# Tuning a nanobody against pyridoxamine 5'-phosphate oxidase

The target is a protein annotated as pyridoxamine 5'-phosphate oxidase, from an unclassified member of the Acidobacteriota. The sequence used here may be just one domain of it.

Target sequence: MIKQLSQEQSRELLRKCRIGRLGCIAGDEPYVVPVSYIFDGECAYMHSLPGHKIYAMRAHPRACLQVDEIEDDLRWKSVLAFGHYEEITNQDERARALAFLLSRFPQLTPVESFIVEDAGAPAPIVFRIRISRLTGICEGD

The site spans two helices, a loop and the neighbouring strands. One helix carries Arg11 and Arg15, the other runs through Asp92 to Arg104, and the loop covers Ile38 to Glu42. The binder is a nanobody of 113 residues, numbered sequentially along its chain rather than by an antibody scheme.

Starting design: QVQLVESGGGLVQPGRSLRLSCAASGYTYDILDAAWYRQAPGKQRELVASIFERDITIYADSVKGRFTISRDNGKNTVYLQMNSLKPEDTAVYYCNVGIDSYWGQGTQVTVSS

Every structure and every effect on binding described here is computed, and none has been measured. In each trial, a script mutates the best design so far, and the result is compared with that design.

## CDR2 and the long helix

Trial 1 makes S50T/F52G in CDR2, and the design ranks far worse. Beforehand, the binder's Ser50 rests against the target's Arg96, while Phe52 covers Arg96, Ala99 and Phe100. The mutant cannot be placed reliably on the target. Swapping a ring for glycine plausibly leaves that patch bare, though the two mutations are not tested separately.

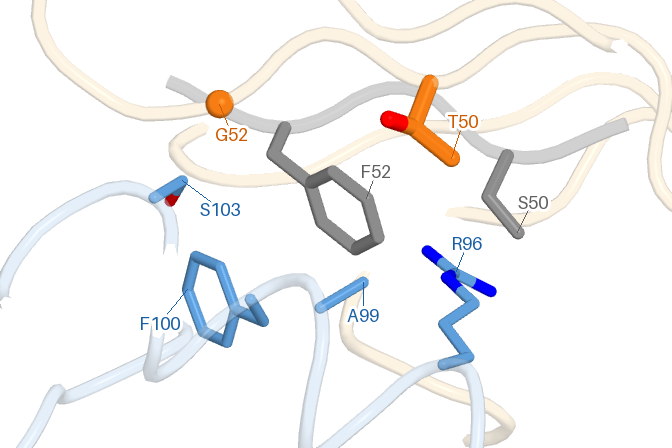
S50T/F52G beside the target's Arg96, Ala99 and Phe100, with old side chains in gray, new ones in orange and target residues in blue. Dashes in these pictures mark polar contacts in a single prediction; a bond that most other predictions lack is treated as absent in the text.

With F52Y/I56V, trial 2 ranks better. The binder's Tyr52 still lies on the target's Ala99 and Phe100, and now hydrogen-bonds to Arg96. Tyrosine suits such a spot, offering a ring to the nonpolar surface and a hydroxyl to the arginine. Val56 touches the target's Ser103 just as isoleucine did. The new bond is a tempting explanation, but this trial alone cannot divide the credit. Both mutations are kept.

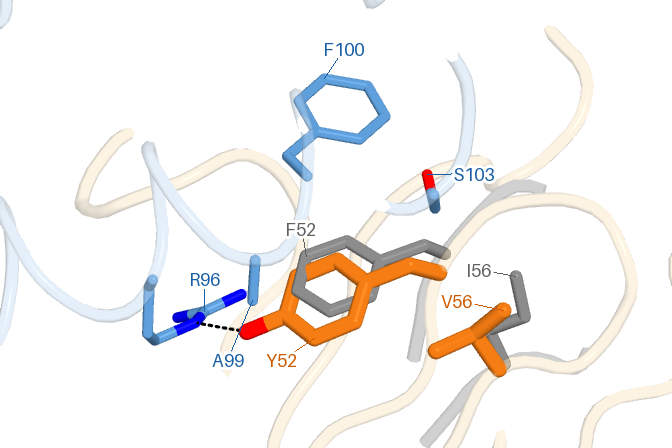
F52Y/I56V with the target's Arg96, Ala99, Phe100 and Ser103.

Trial 3 combines Y29F/E53I/R54N/V56I and ranks far worse. In the parent, the binder's Tyr29 hydrogen-bonds to the target's Arg11, Glu53 forms a salt bridge with Arg104, and Arg54 bonds to the backbone of Ser103. No dependable complex emerges afterwards. Isoleucine cannot replace a salt bridge, which may matter, but any of the four mutations could contribute.

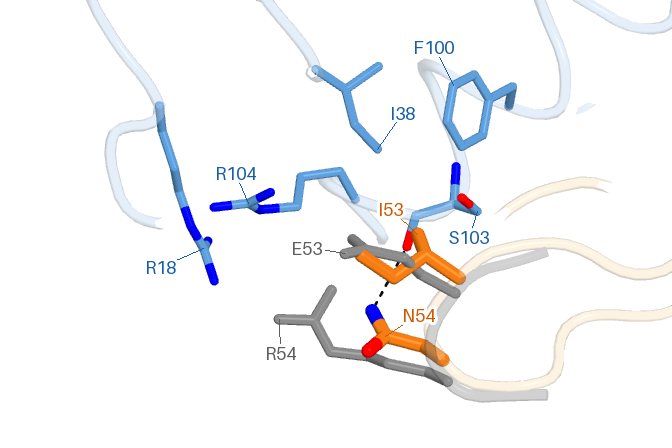
E53I/R54N near the target's Arg18, Ile38, Ser103 and Arg104.

## Polar contacts around Glu93 and Arg96

Trial 4 changes one CDR3 residue, D100N, and ranks better. The binder's Asp100 had sat close to the target's Glu93, putting two negative charges together. Asparagine has nearly the same shape, carries no charge and hydrogen-bonds to that glutamate, so a likely repulsion becomes an attraction. Elsewhere, the binder's Asp30 gains a salt bridge to Arg15, and its framework Tyr37 a hydrogen bond to Asp92. Asn100 carries forward.

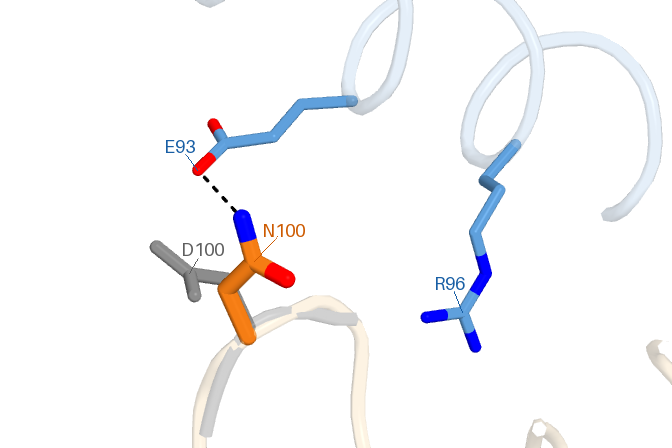
D100N with the target's Glu93 and Arg96.

Y52F, in trial 5, ranks far worse. Phenylalanine still covers the target's Arg96, Ala99 and Phe100, but it cannot hydrogen-bond to the arginine. The links just gained by the binder's Asp30 and Tyr37 disappear too. Since only a hydroxyl has been removed, this is good evidence that the group matters to the predicted binding, perhaps by steadying the whole nanobody. Tyr52 stays.

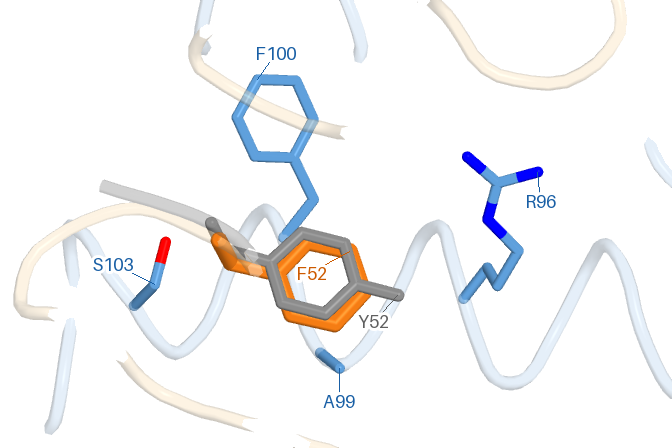
Y52F facing the target's Arg96, Ala99 and Phe100.

In trial 6, D33R/V56L/N100S/S101L ranks far worse. The binder's Asp33 had been near the target's Asp40, so reversing its charge looks sensible on paper. However, arginine is bulky, and it would also bring a positive charge near the target's Arg96. The trial additionally replaces Asn100, the partner of Glu93. With no trustworthy binding arrangement to inspect, these explanations remain guesses.

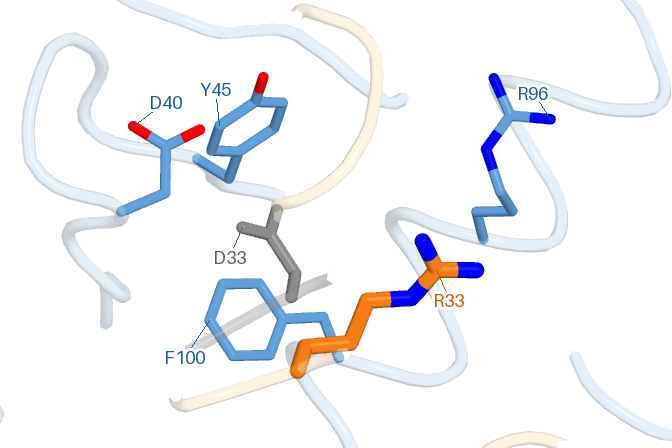
D33R among the target's Asp40, Tyr45, Arg96 and Phe100.

## CDR1 between Arg15 and Asp40

Trial 7 tries Y29F alone, and it ranks better. The binder's Tyr29 had hydrogen-bonded to the target's Arg11 and touched Arg11 and Gly41. Phe29 gives up the bond but nestles against Arg11, Arg15, Phe39, Asp40 and Gly41. Broad contact by the ring seems to be worth more here than a hydroxyl, the opposite of position 52. Y29F is adopted, and it now looks an unlikely culprit for trial 3.

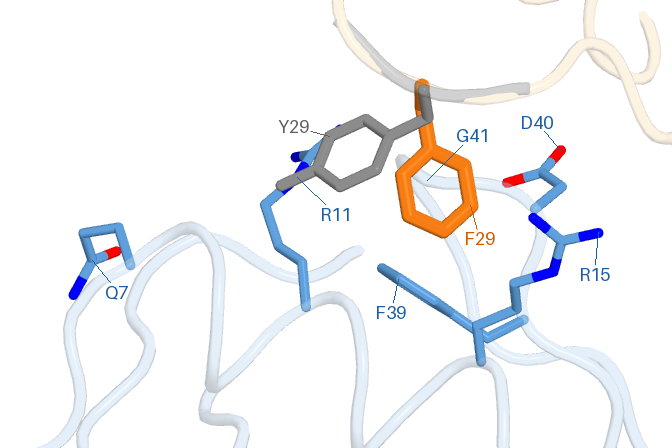
Y29F with the target's Arg11, Arg15, Phe39, Asp40 and Gly41.

Next comes L32D, and trial 8 ranks far worse. The binder's Leu32 had leaned on the target's Arg15, Asp40 and Phe100. Aspartate keeps the Phe100 contact and forms a salt bridge with Arg15, but no longer touches Asp40. Phe29 also loses Asp40, and the binder's Asp30 stops lying against Arg15. One possible reason is that aspartates at 30, 32 and 33 crowd too much negative charge into CDR1, beside an acidic target loop. Leu32 remains in place.

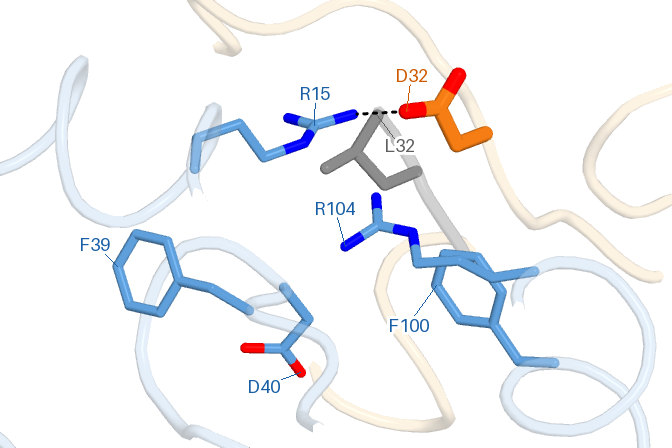
L32D near the target's Arg15, Asp40 and Phe100.

Trial 9 brings D30P/L32D/D33A/G98N together and ranks better. The binder's Asp32 again pairs with the target's Arg15, but its acidic neighbours are gone. Pro30 rests on Arg15 without a salt bridge, and Ala33 keeps contact with Phe100 without putting a charge beside Asp40. In CDR3, Gly98 had only grazed the target, whereas Asn98 lies against Asp40 and hydrogen-bonds to Glu42. The binder's Asn100 switches its hydrogen bond from Glu93 to Arg96.

This fits the idea that Asp32 works once CDR1 is less acidic, although Asn98 could also account for the gain. All four mutations carry forward, including one that was costly on its own.

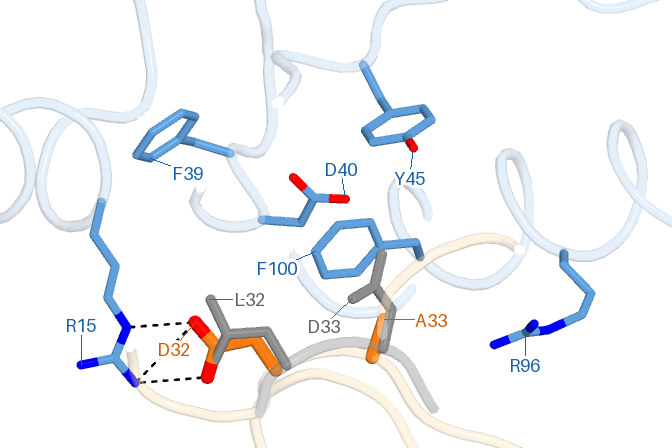
L32D/D33A with the target's Arg15, Asp40, Arg96 and Phe100.

For trial 10, the mutations are Y27L/F29L/E53R/S101Y, and the result ranks far worse. The binder's Tyr27 had bonded to the backbone of the target's Asp40, Phe29 had sat between helix and loop, and Glu53 had paired with Arg104. Now the nanobody shifts position, and none of the four new residues holds a consistent contact. Losing two rings and facing Arg104 with another arginine are both plausible causes.

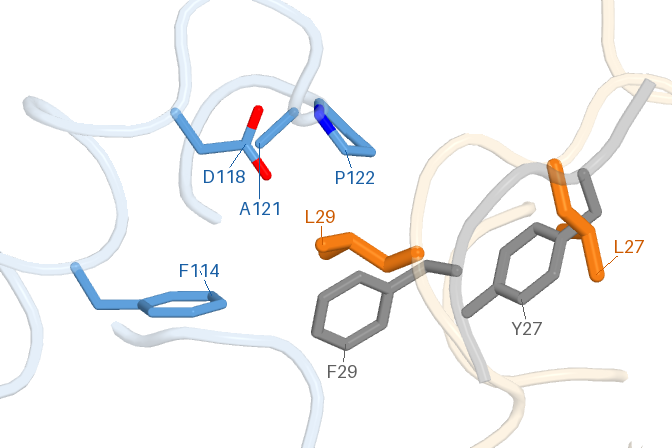
Y27L/F29L, with the old binder laid onto the new pose, near the target's Phe114, Asp118, Ala121 and Pro122.

## CDR3 and its neighbours

The single mutation I99M ranks worse in trial 11. The binder's Ile99 sits among the target's Tyr45, Arg96 and Phe100. Methionine keeps those contacts, reaches Asp40 and Ala97, and adds a backbone hydrogen bond to Asp40. Yet the binder's Tyr27 loses its bond to Asp40, and Tyr37 lets go of Asp92. The longer side chain may win its local contacts at the expense of the fit elsewhere.

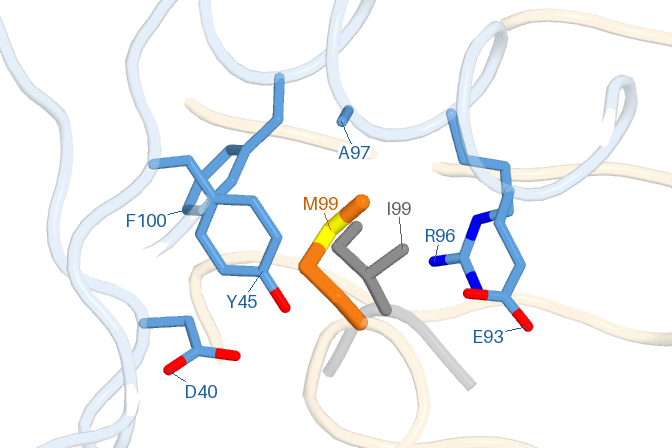
I99M surrounded by the target's Asp40, Tyr45, Arg96, Ala97 and Phe100.

Trial 12, F29S/Y52F/E53Y/Y102N, ranks far worse. It removes the binder's ring at 29, the hydroxyl at 52, the charge that pairs with the target's Arg104, and the tyrosine that bonds to Glu42. No convincing complex is predicted. Y52F has already proved costly alone, but the share of each mutation here is unknown.

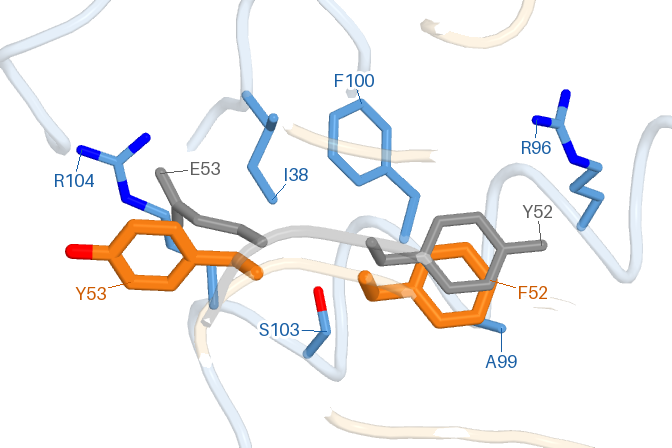
Y52F/E53Y with the target's Ile38, Arg96, Phe100 and Arg104.

Trial 13 makes I99T, which ranks far worse. Threonine still touches the target's Arg96 and Phe100, but trades isoleucine's nonpolar contact with Tyr45 for a hydrogen bond. The binder's Tyr27 again loses Asp40, and Asn98 moves its bond from Glu42 to the Asp40 backbone. Together with methionine, this suggests that the pocket prefers isoleucine's particular size and branched, nonpolar shape.

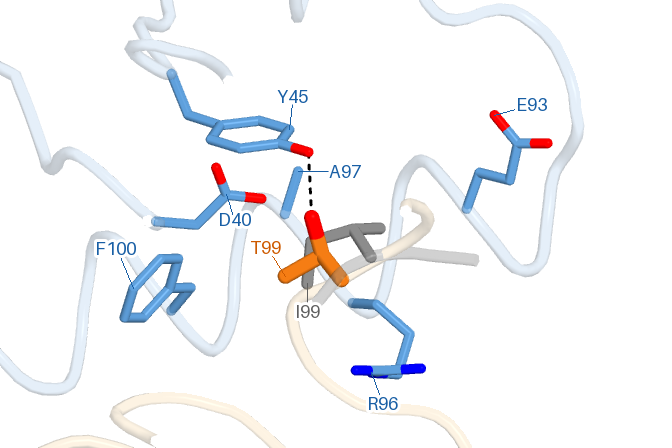
I99T beside the target's Tyr45, Arg96 and Phe100.

S101T leaves trial 14 ranking about the same. Serine and threonine alike only brush the target's Glu42, so the extra methyl group has little to act on. The binder's Asn98 loses its hydrogen bond to Glu42 with no clear cost, which suggests that this bond is dispensable. Ser101 is retained.

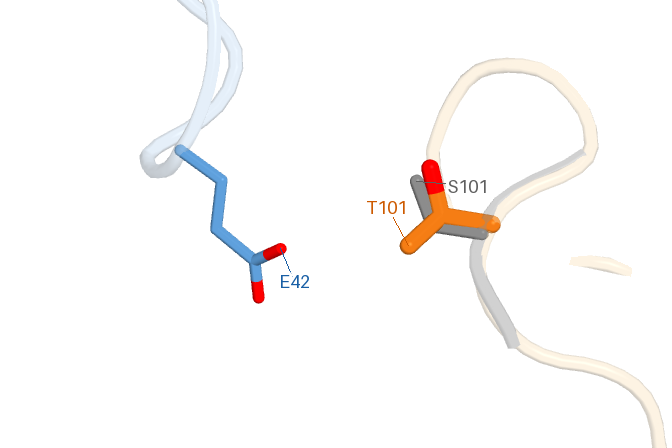
S101T next to the target's Glu42.

Trial 15 pairs D32P/E53Q and ranks worse. The binder's Pro32 touches the target's Asp40 and Phe100, while Gln53 keeps its contact with Ile38 and a backbone hydrogen bond to Ser103. Both are neutral, so the salt bridges to Arg15 and Arg104 vanish. Phe29 also slips off Arg11, and Tyr27 loses its bond to Asp40. The missing charges are a reasonable explanation, though their effects cannot be separated. Neither mutation is kept.

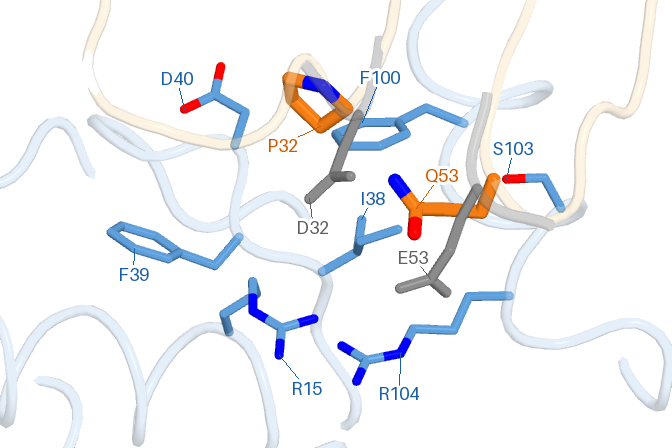
D32P/E53Q with the target's Arg15, Ile38, Phe100 and Arg104.

## The interface as a whole

The overall best design comes from trial 9 and differs from the start by Y29F/D30P/L32D/D33A/F52Y/I56V/G98N/D100N. It ranks far better than the starting design, and its interface is predicted with confidence.

Final design: QVQLVESGGGLVQPGRSLRLSCAASGYTFPIDAAAWYRQAPGKQRELVASIYERDVTIYADSVKGRFTISRDNGKNTVYLQMNSLKPEDTAVYYCNVNINSYWGQGTQVTVSS

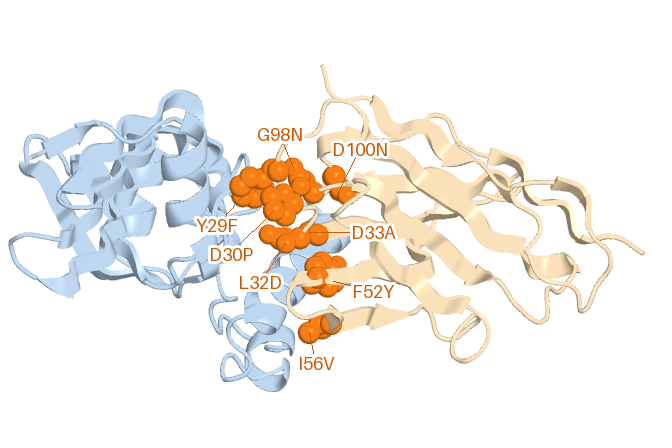
The whole final complex, with the target in pale blue, the binder in pale orange and the side chains that differ from the start as orange spheres.

The predictions favor a binder that covers the target's Arg96 and Phe100 while also gripping the loop around Asp40. The clearest preferences are phenylalanine at binder position 29 beside Arg11 and Arg15, tyrosine at 52 to bond with Arg96, isoleucine at 99 against Tyr45, and neutral asparagine at 100 near Glu93. Acidic residues at 32 and 53, facing Arg15 and Arg104, have support only from combined mutations, as do Pro30, Ala33 and Asn98.

The predictions argue against crowding acids into CDR1, placing a negative charge beside the target's Glu93, removing the hydroxyl at binder position 52, or making position 99 longer or more polar. On this target, a new salt bridge or hydrogen bond appears to help only when the surrounding fit can accommodate it.